# Side-chain replacements in a minibinder against a Vibrio YqcC-like protein

The target is a YqcC-like domain-containing protein from Vibrio.

Target sequence: MKLLLVELRELLKKHALWQAHAPTASAMSSEQPFSVDTLEPHEWLQWVFIQRIESMIELGQPLPKGFEIAPYFEEVWKLSPEYQEIILVLKKMDGSAK

Starting binder sequence: SEEAEKRIRELRKIFRERGLIELRLAAGYYGFSGDPESILKFVKNKDYSDYSEEDKKLRNEFVDLLAKLAKEQ

In silico complex, binder last:
Amino acid sequence: MKLLLVELRELLKKHALWQAHAPTASAMSSEQPFSVDTLEPHEWLQWVFIQRIESMIELGQPLPKGFEIAPYFEEVWKLSPEYQEIILVLKKMDGSAK
Amino acid sequence: SEEAEKRIRELRKIFRERGLIELRLAAGYYGFSGDPESILKFVKNKDYSDYSEEDKKLRNEFVDLLAKLAKEQ
Repeated sequence: MKLLLVELRELLKKHALWQAHAPTASAMSSEQPFSVDTLEPHEWLQWVFIQRIESMIELGQPLPKGFEIAPYFEEVWKLSPEYQEIILVLKKMDGSAK
Repeated sequence: SEEAEKRIRELRKIFRERGLIELRLAAGYYGFSGDPESILKFVKNKDYSDYSEEDKKLRNEFVDLLAKLAKEQ
């Protein structure tokens, strides 16, 4: 998981999707899956997914079981073939969450 | 309970196989969030009136499992 998170971070930076500043507290308070109402897909990855998984690793907590996130990105990025390499990393993360 | 968690993971695979994208996404996201109440609210706010009777049964089972897990919290 740690190596996949490094790769995901690097790919987000490569494609100019990595942000220096967090979304607003209001945007971060969404109760919708993937924060679809307040966050762009890459914002959810950086500020919700990566931040939570890295925090869990740092605290020695068990990682989430049985998550599957890649299908969301397959849909929202279906017209963005340049993001396919990001989706492939997400599929590997889904596979490791069994 | 672990049985409910295992059944949700099984339902996610069924949703994938049947092309039920909204339910697949909700079940997959639950595996990340671990918050049955937020997912329950999301699924209940969606319109499933054009689902087949079989797919409605699957959706209802998912809802019942989430409700059970939320009560166990």

All structures and outcomes described here are computed predictions, not laboratory measurements.

## 1. Mutant R12M/Y29V/F42T

R12M/Y29V/F42T is predicted to bind more weakly than the starting design, which remains the incumbent. Binder Arg12 forms a salt bridge with target Glu68, which neutral methionine cannot reproduce. Binder Tyr29 lies against target Pro33, Phe34 and Trp44, whereas the shorter valine misses Trp44. Either loss may matter; binder Thr42 preserves the contact with Pro33.

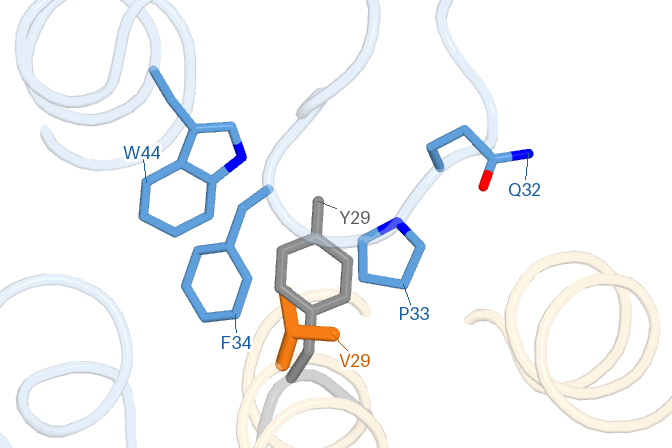
Y29V beside target Pro33, Phe34 and Trp44, with the old side chain gray, the new one orange and target residues blue. In every panel, a dashed line is a polar contact in that particular model; only those that persist from model to model count as bonds in the text.

## 2. Mutant R9Q/G31L

Against the incumbent, R9Q/G31L wins on predicted binding and is carried forward. Binder Gly31 only grazes a target loop, while leucine rests on its Gly66 and Phe67, plausibly burying more nonpolar surface. Binder Gln9 touches Gly66 just as arginine does, and binder Ile39 gains contact with target Pro33.

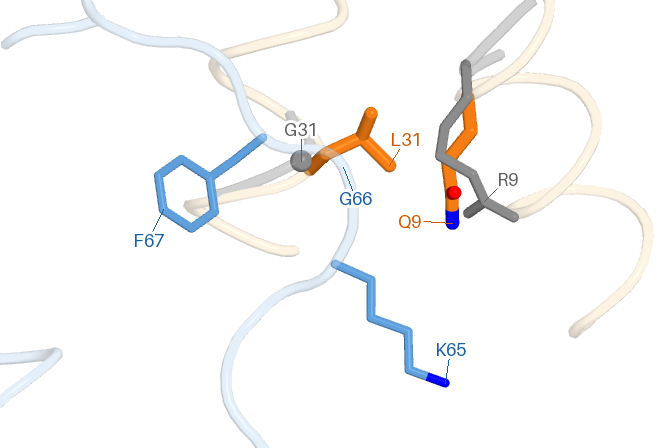
G31L and R9Q beside target Lys65, Gly66 and Phe67.

## 3. Mutant Y29W/L31H

Under Y29W/L31H, predicted affinity falls sharply. The mutant cannot be placed reliably on the target, so its contacts are unknown. Tryptophan may be too bulky for the site of binder Tyr29, and polar histidine may suit target Phe67 less well than leucine.

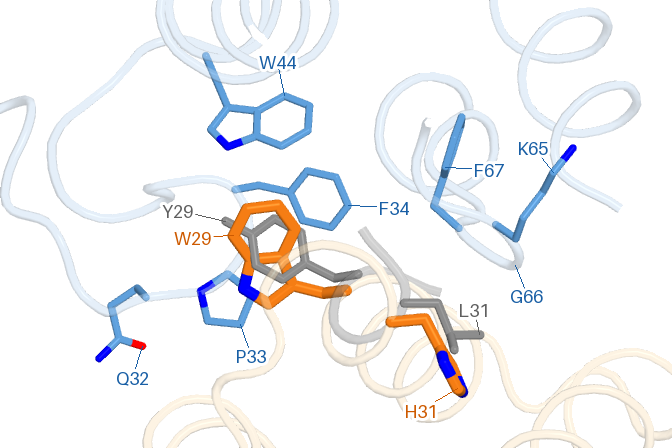
Y29W and L31H with target Pro33, Phe34, Trp44 and Phe67.

## 4. Mutant L25I/S33T/S38V

With L25I/S33T/S38V in place, the binder is expected to roughly match the incumbent, which is retained. Binder Ile25 keeps target Pro71 and Tyr72 and adds Phe34, while binder Val38 meets target Pro33. Binder Thr33, like serine, only brushes target Arg52. The added packing may be offset by binder Phe32 parting from target Val48.

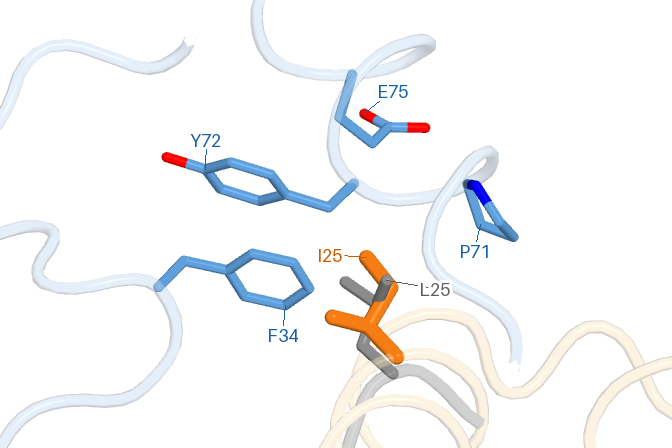
L25I among target Phe34, Pro71, Tyr72 and Glu75.

## 5. Mutant R24G/Y29F/F32V

R24G/Y29F/F32V is computed to bind far more weakly than the incumbent. No dependable complex emerges. Glycine cannot supply the salt bridge from binder Arg24 to target Glu68, and binder position 29 loses its hydroxyl. Valine probably underfills the pocket around binder Phe32, lined by target Trp44, Val48, Phe49, Arg52, Ile53 and Phe67.

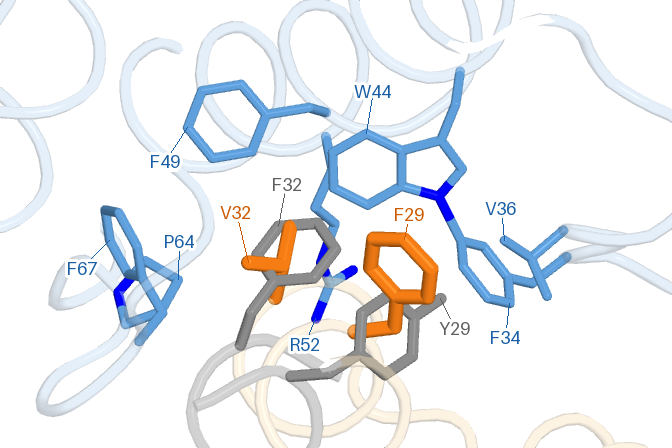
F32V and Y29F with target Phe34, Trp44, Phe49 and Phe67.

## 6. Mutant R24E/L25K/F32V

Against the incumbent, R24E/L25K/F32V loses heavily on predicted binding. Its placement is uncertain, but the old contacts suggest several problems. Binder Glu24 would face the like charge of target Glu68, binder Lys25 would bring a charge against target Pro71 and Tyr72, and valine again removes the pocket-filling ring.

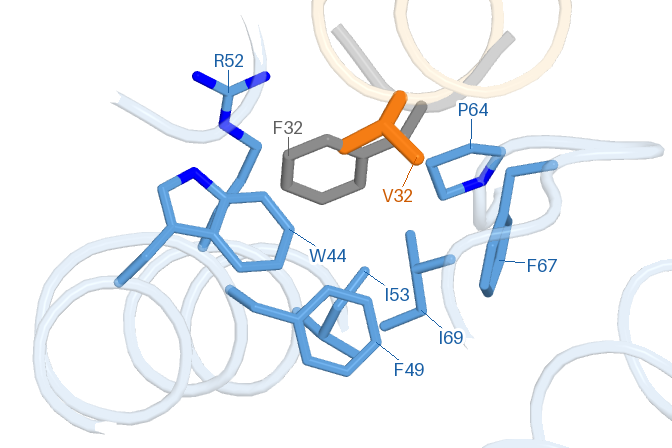
F32V, superposed on the earlier design's pose, with target Trp44, Phe49, Ile53 and Phe67.

## 7. Mutant R12H/L25P/K41I

Under R12H/L25P/K41I, modelled affinity drops steeply. Binder His12 hydrogen-bonds to target Glu68 but lacks arginine's salt bridge and its bond to the target Gly66 backbone. Binder Pro25 loses target Pro71 and Tyr72 and, having no amide hydrogen, may distort the second helix. Binder Gln9, Arg24 and Phe32 also lose packing, and binder Arg16 approaches the similarly charged target Lys98. Binder position 41 has little contact to lose.

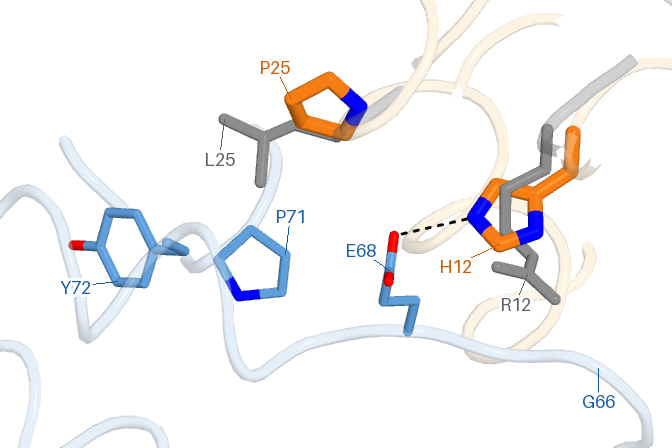
R12H and L25P near target Gly66, Glu68, Pro71 and Tyr72.

## 8. Mutant R12K/L25I/S38V

With R12K/L25I/S38V in place, the binder is predicted to outperform the incumbent, and succeeds it. Binder Lys12 preserves arginine's interactions, Ile25 adds target Phe34, and binder Val38 covers target Glu31, Gln32 and Pro33. Binder Phe32 gains a backbone hydrogen bond to target Arg52, although binder Gln9 leaves target Gly66. Because mutant 4 shares L25I/S38V and only ties, the difference presumably lies in gaining Lys12, keeping Ser33, or both.

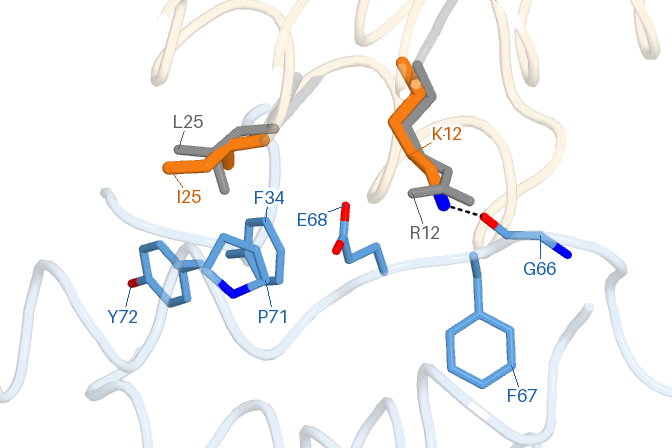
R12K and L25I with target Phe34, Gly66, Glu68, Pro71 and Tyr72.

## 9. Mutant L31K/F32Y

Relative to the incumbent, L31K/F32Y gives weaker predicted binding. Binder Lys31 still lies on target Gly66 and Phe67, but binder Tyr32 loses target Ile53. Both replacements add polarity to largely nonpolar sites, which may be costly. Binder Ser33 also loses its backbone hydrogen bond to target Arg52, and binder Val38 loses target Gln32.

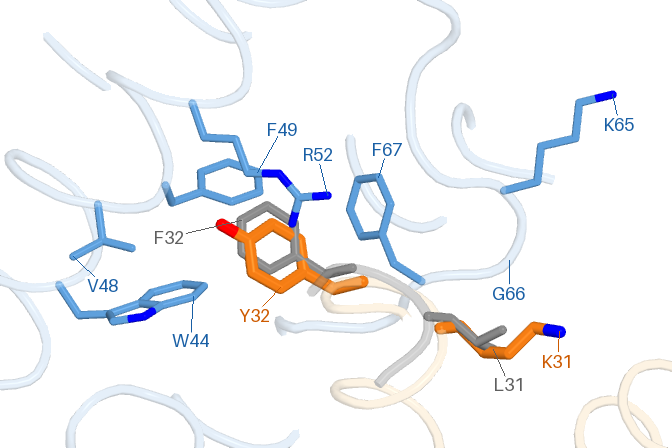
F32Y and L31K with target Trp44, Phe49, Arg52, Gly66 and Phe67.

## 10. Mutant K12Y/F32W

Against the incumbent, K12Y/F32W is expected to lose by a wide margin. Binder Tyr12 hydrogen-bonds to target Glu68 but gives up the salt bridge and the bond to target Gly66. Binder Trp32 retains the pocket contacts and adds target Pro64, while neighbouring binder Ser33 loses its bond to target Arg52. The extra packing apparently cannot repay the lost polar interactions.

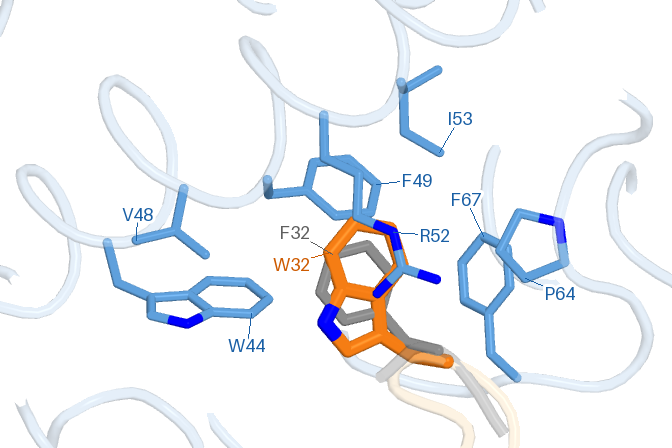
F32W among target Trp44, Phe49, Arg52, Ile53, Pro64 and Phe67.

## 11. Mutant I25W/G28R

Under I25W/G28R, computed affinity moves far downward. The prediction settles on no trustworthy arrangement. In the incumbent, binder Gly28 and target Glu68 share a backbone-to-backbone hydrogen bond, a close approach that arginine could obstruct. Tryptophan may also crowd target Phe34, Pro71 and Tyr72.

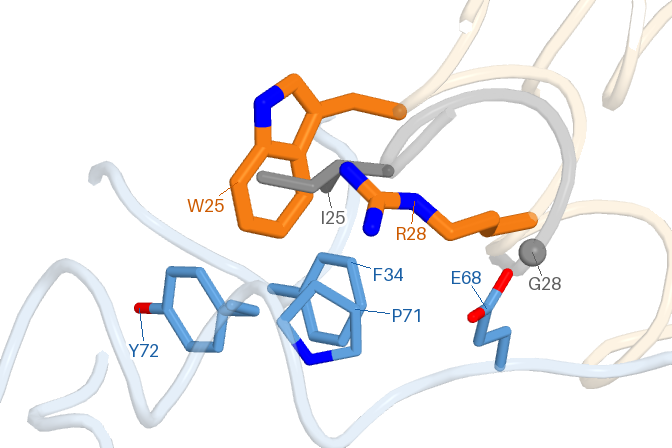
I25W and G28R beside target Phe34, Glu68, Pro71 and Tyr72.

## 12. Mutant K12R/L31V

With K12R/L31V in place, the binder is predicted to fall far short of the incumbent. Binder Arg12 bonds to target Gly66 but loses Glu68, while binder Val31 retains leucine's partners. Binder Phe32 loses target Ile53, and binder Ser33 its bond to target Arg52. Since arginine forms the salt bridge in earlier designs, the contacts only partly explain so large a decline.

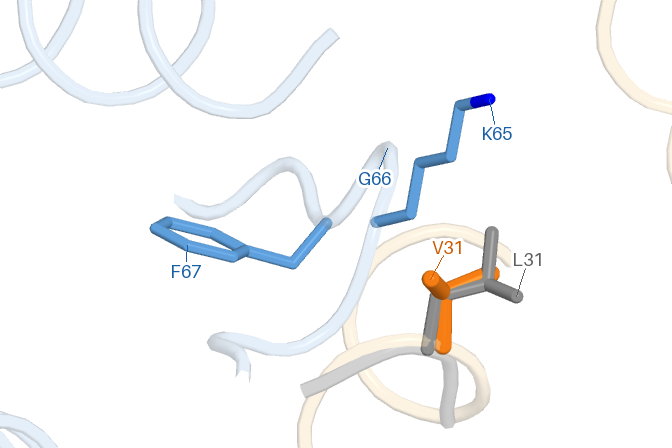
L31V beside target Lys65, Gly66 and Phe67.

## 13. Mutant K12I/R24S/S33T

K12I/R24S/S33T is modelled as a much weaker binder than the incumbent. The salt bridges from binder Lys12 and Arg24 to target Glu68 disappear, along with their respective contacts to target Gly66 and Pro71. Binder Thr33 lacks the backbone bond to target Arg52. Binder Arg16 forms a new salt bridge with Glu68, apparently an insufficient substitute.

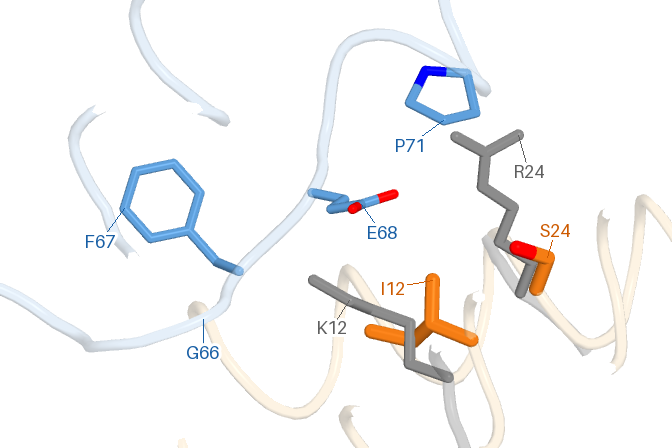
K12I and R24S near target Gly66, Glu68 and Pro71.

## 14. Mutant Q9D/G28N/Y29M

Against the incumbent, Q9D/G28N/Y29M loses badly on computed binding. Without a reliable geometry, explanations remain tentative. Asparagine may block the backbone approach that binder Gly28 allows, and flexible methionine lacks the flat ring of binder Tyr29. Binder Gln9 has only a glancing contact with target Lys65 to give up.

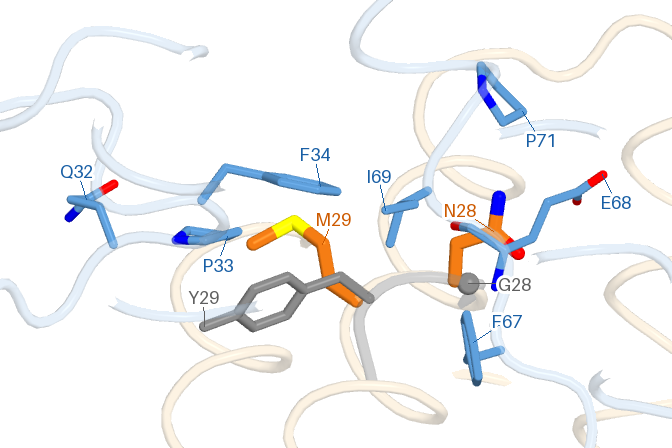
Y29M and G28N, superposed on the earlier design's pose, with target Pro33, Phe34 and Glu68.

## 15. Mutant G28Q/S33T

Under G28Q/S33T, expected affinity declines greatly. The binding mode is unresolved, but both replaced residues make backbone hydrogen bonds in the incumbent, to target Glu68 and Arg52 respectively. As mutant 4 accommodates S33T, a side chain at binder position 28 is the likelier cause.

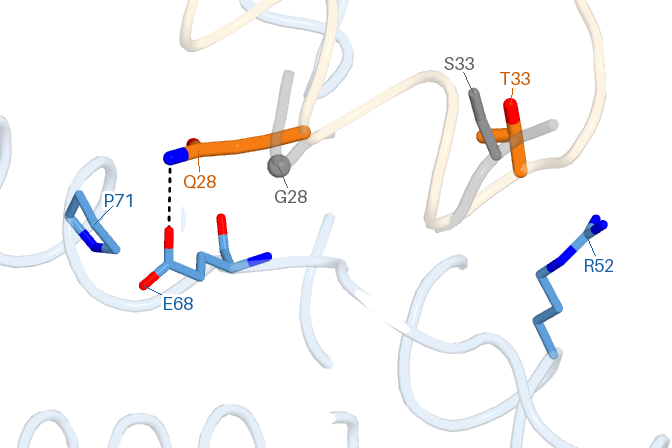
G28Q and S33T with target Arg52, Glu68 and Pro71.

## 16. Mutant A26M/I39V

With A26M/I39V in place, the binder outperforms the incumbent in predicted binding, and both replacements are kept. Binder Ala26 makes no consistent contact, whereas methionine reaches target Pro33, which binder position 39 releases on shortening to valine. This contact thus passes from the third helix to the second, where a flexible, nonpolar side chain may cover the proline ring better.

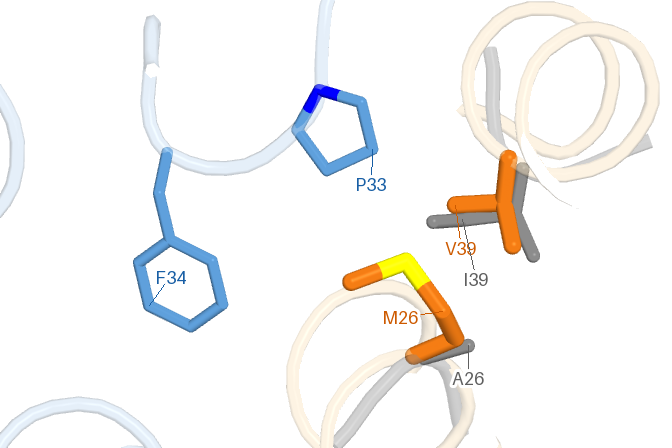
A26M and I39V beside target Pro33 and Phe34.

## 17. Mutant Q9Y/I25L/Y29I

Compared with the incumbent, Q9Y/I25L/Y29I has far weaker predicted binding. Binder Tyr9 gains target Gly66, but binder Leu25 and Arg24 lose target Pro71, binder Ile29 misses target Pro33, and binder Ile21 leaves target Glu75. Leucine serves at position 25 in earlier incumbents, so removal of the Tyr29 ring may be what unsettles the second helix.

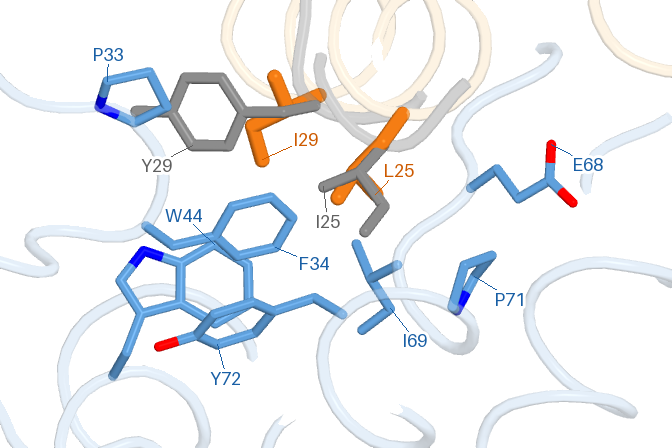
Y29I and I25L with target Pro33, Phe34, Trp44, Pro71 and Tyr72.

## 18. Mutant V38S/F42S

Against the incumbent, V38S/F42S roughly ties on predicted binding and is not adopted. Binder Ser38 only skims the target loop that valine covers, while binder Ser42 still meets target Pro33. Binder Ser33 loses its bond to target Arg52. Neither that bond nor bulk at these third-helix positions appears essential here.

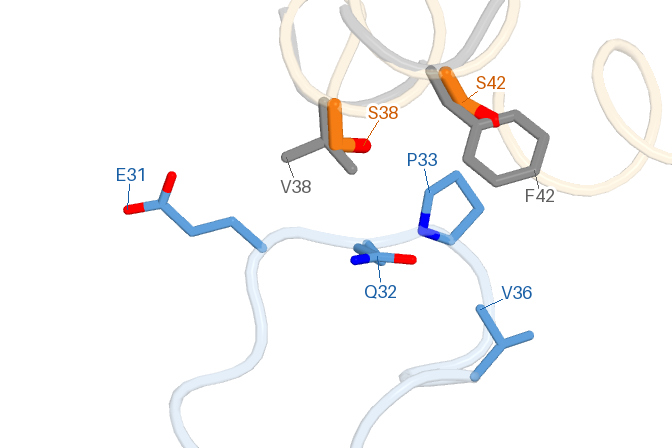
V38S and F42S beside target Glu31, Gln32, Pro33 and Val36.

## The final design and the target's preferences

The best design overall is mutant 16, which carries R9Q/R12K/L25I/A26M/G31L/S38V/I39V. It is predicted to bind far better than the starting design, through a confidently modelled interface.

Final binder sequence: SEEAEKRIQELKKIFRERGLIELRIMAGYYLFSGDPEVVLKFVKNKDYSDYSEEDKKLRNEFVDLLAKLAKEQ

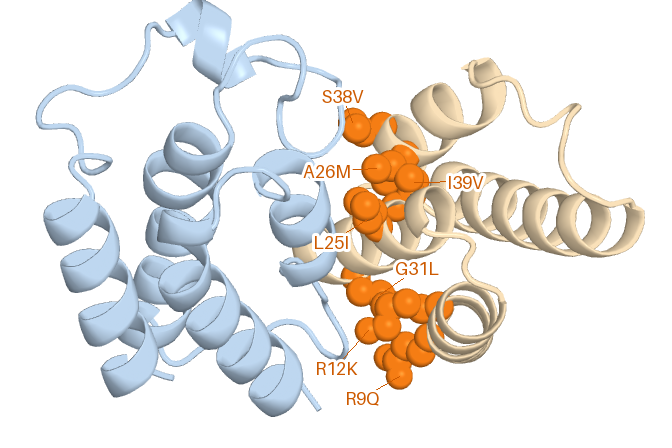
The final complex, with the target pale blue, the binder pale orange and side chains that differ from the start as orange spheres.

The predictions favor an interface carried by the binder's second helix, although individual preferences are inferred from combined replacements. Binder Phe32 suits the pocket of target Trp44, Phe49, Arg52, Ile53 and Phe67, and binder Tyr29 suits target Pro33, Phe34 and Trp44. Nonpolar binder side chains are favored around these rings: Ile25 against target Phe34, Pro71 and Tyr72, Met26 against target Pro33, and Leu31 against target Gly66 and Phe67. Binder positions 38 and 42 appear more permissive.

Around target Glu68, the predictions favor positive charges at binder positions 12 and 24, here lysine and arginine, and glycine at position 28, where the backbones meet. They argue against removing those charges, adding a side chain at 28, altering the rings at 29 and 32, putting polar or shorter side chains at 31, or placing proline, lysine or tryptophan at 25.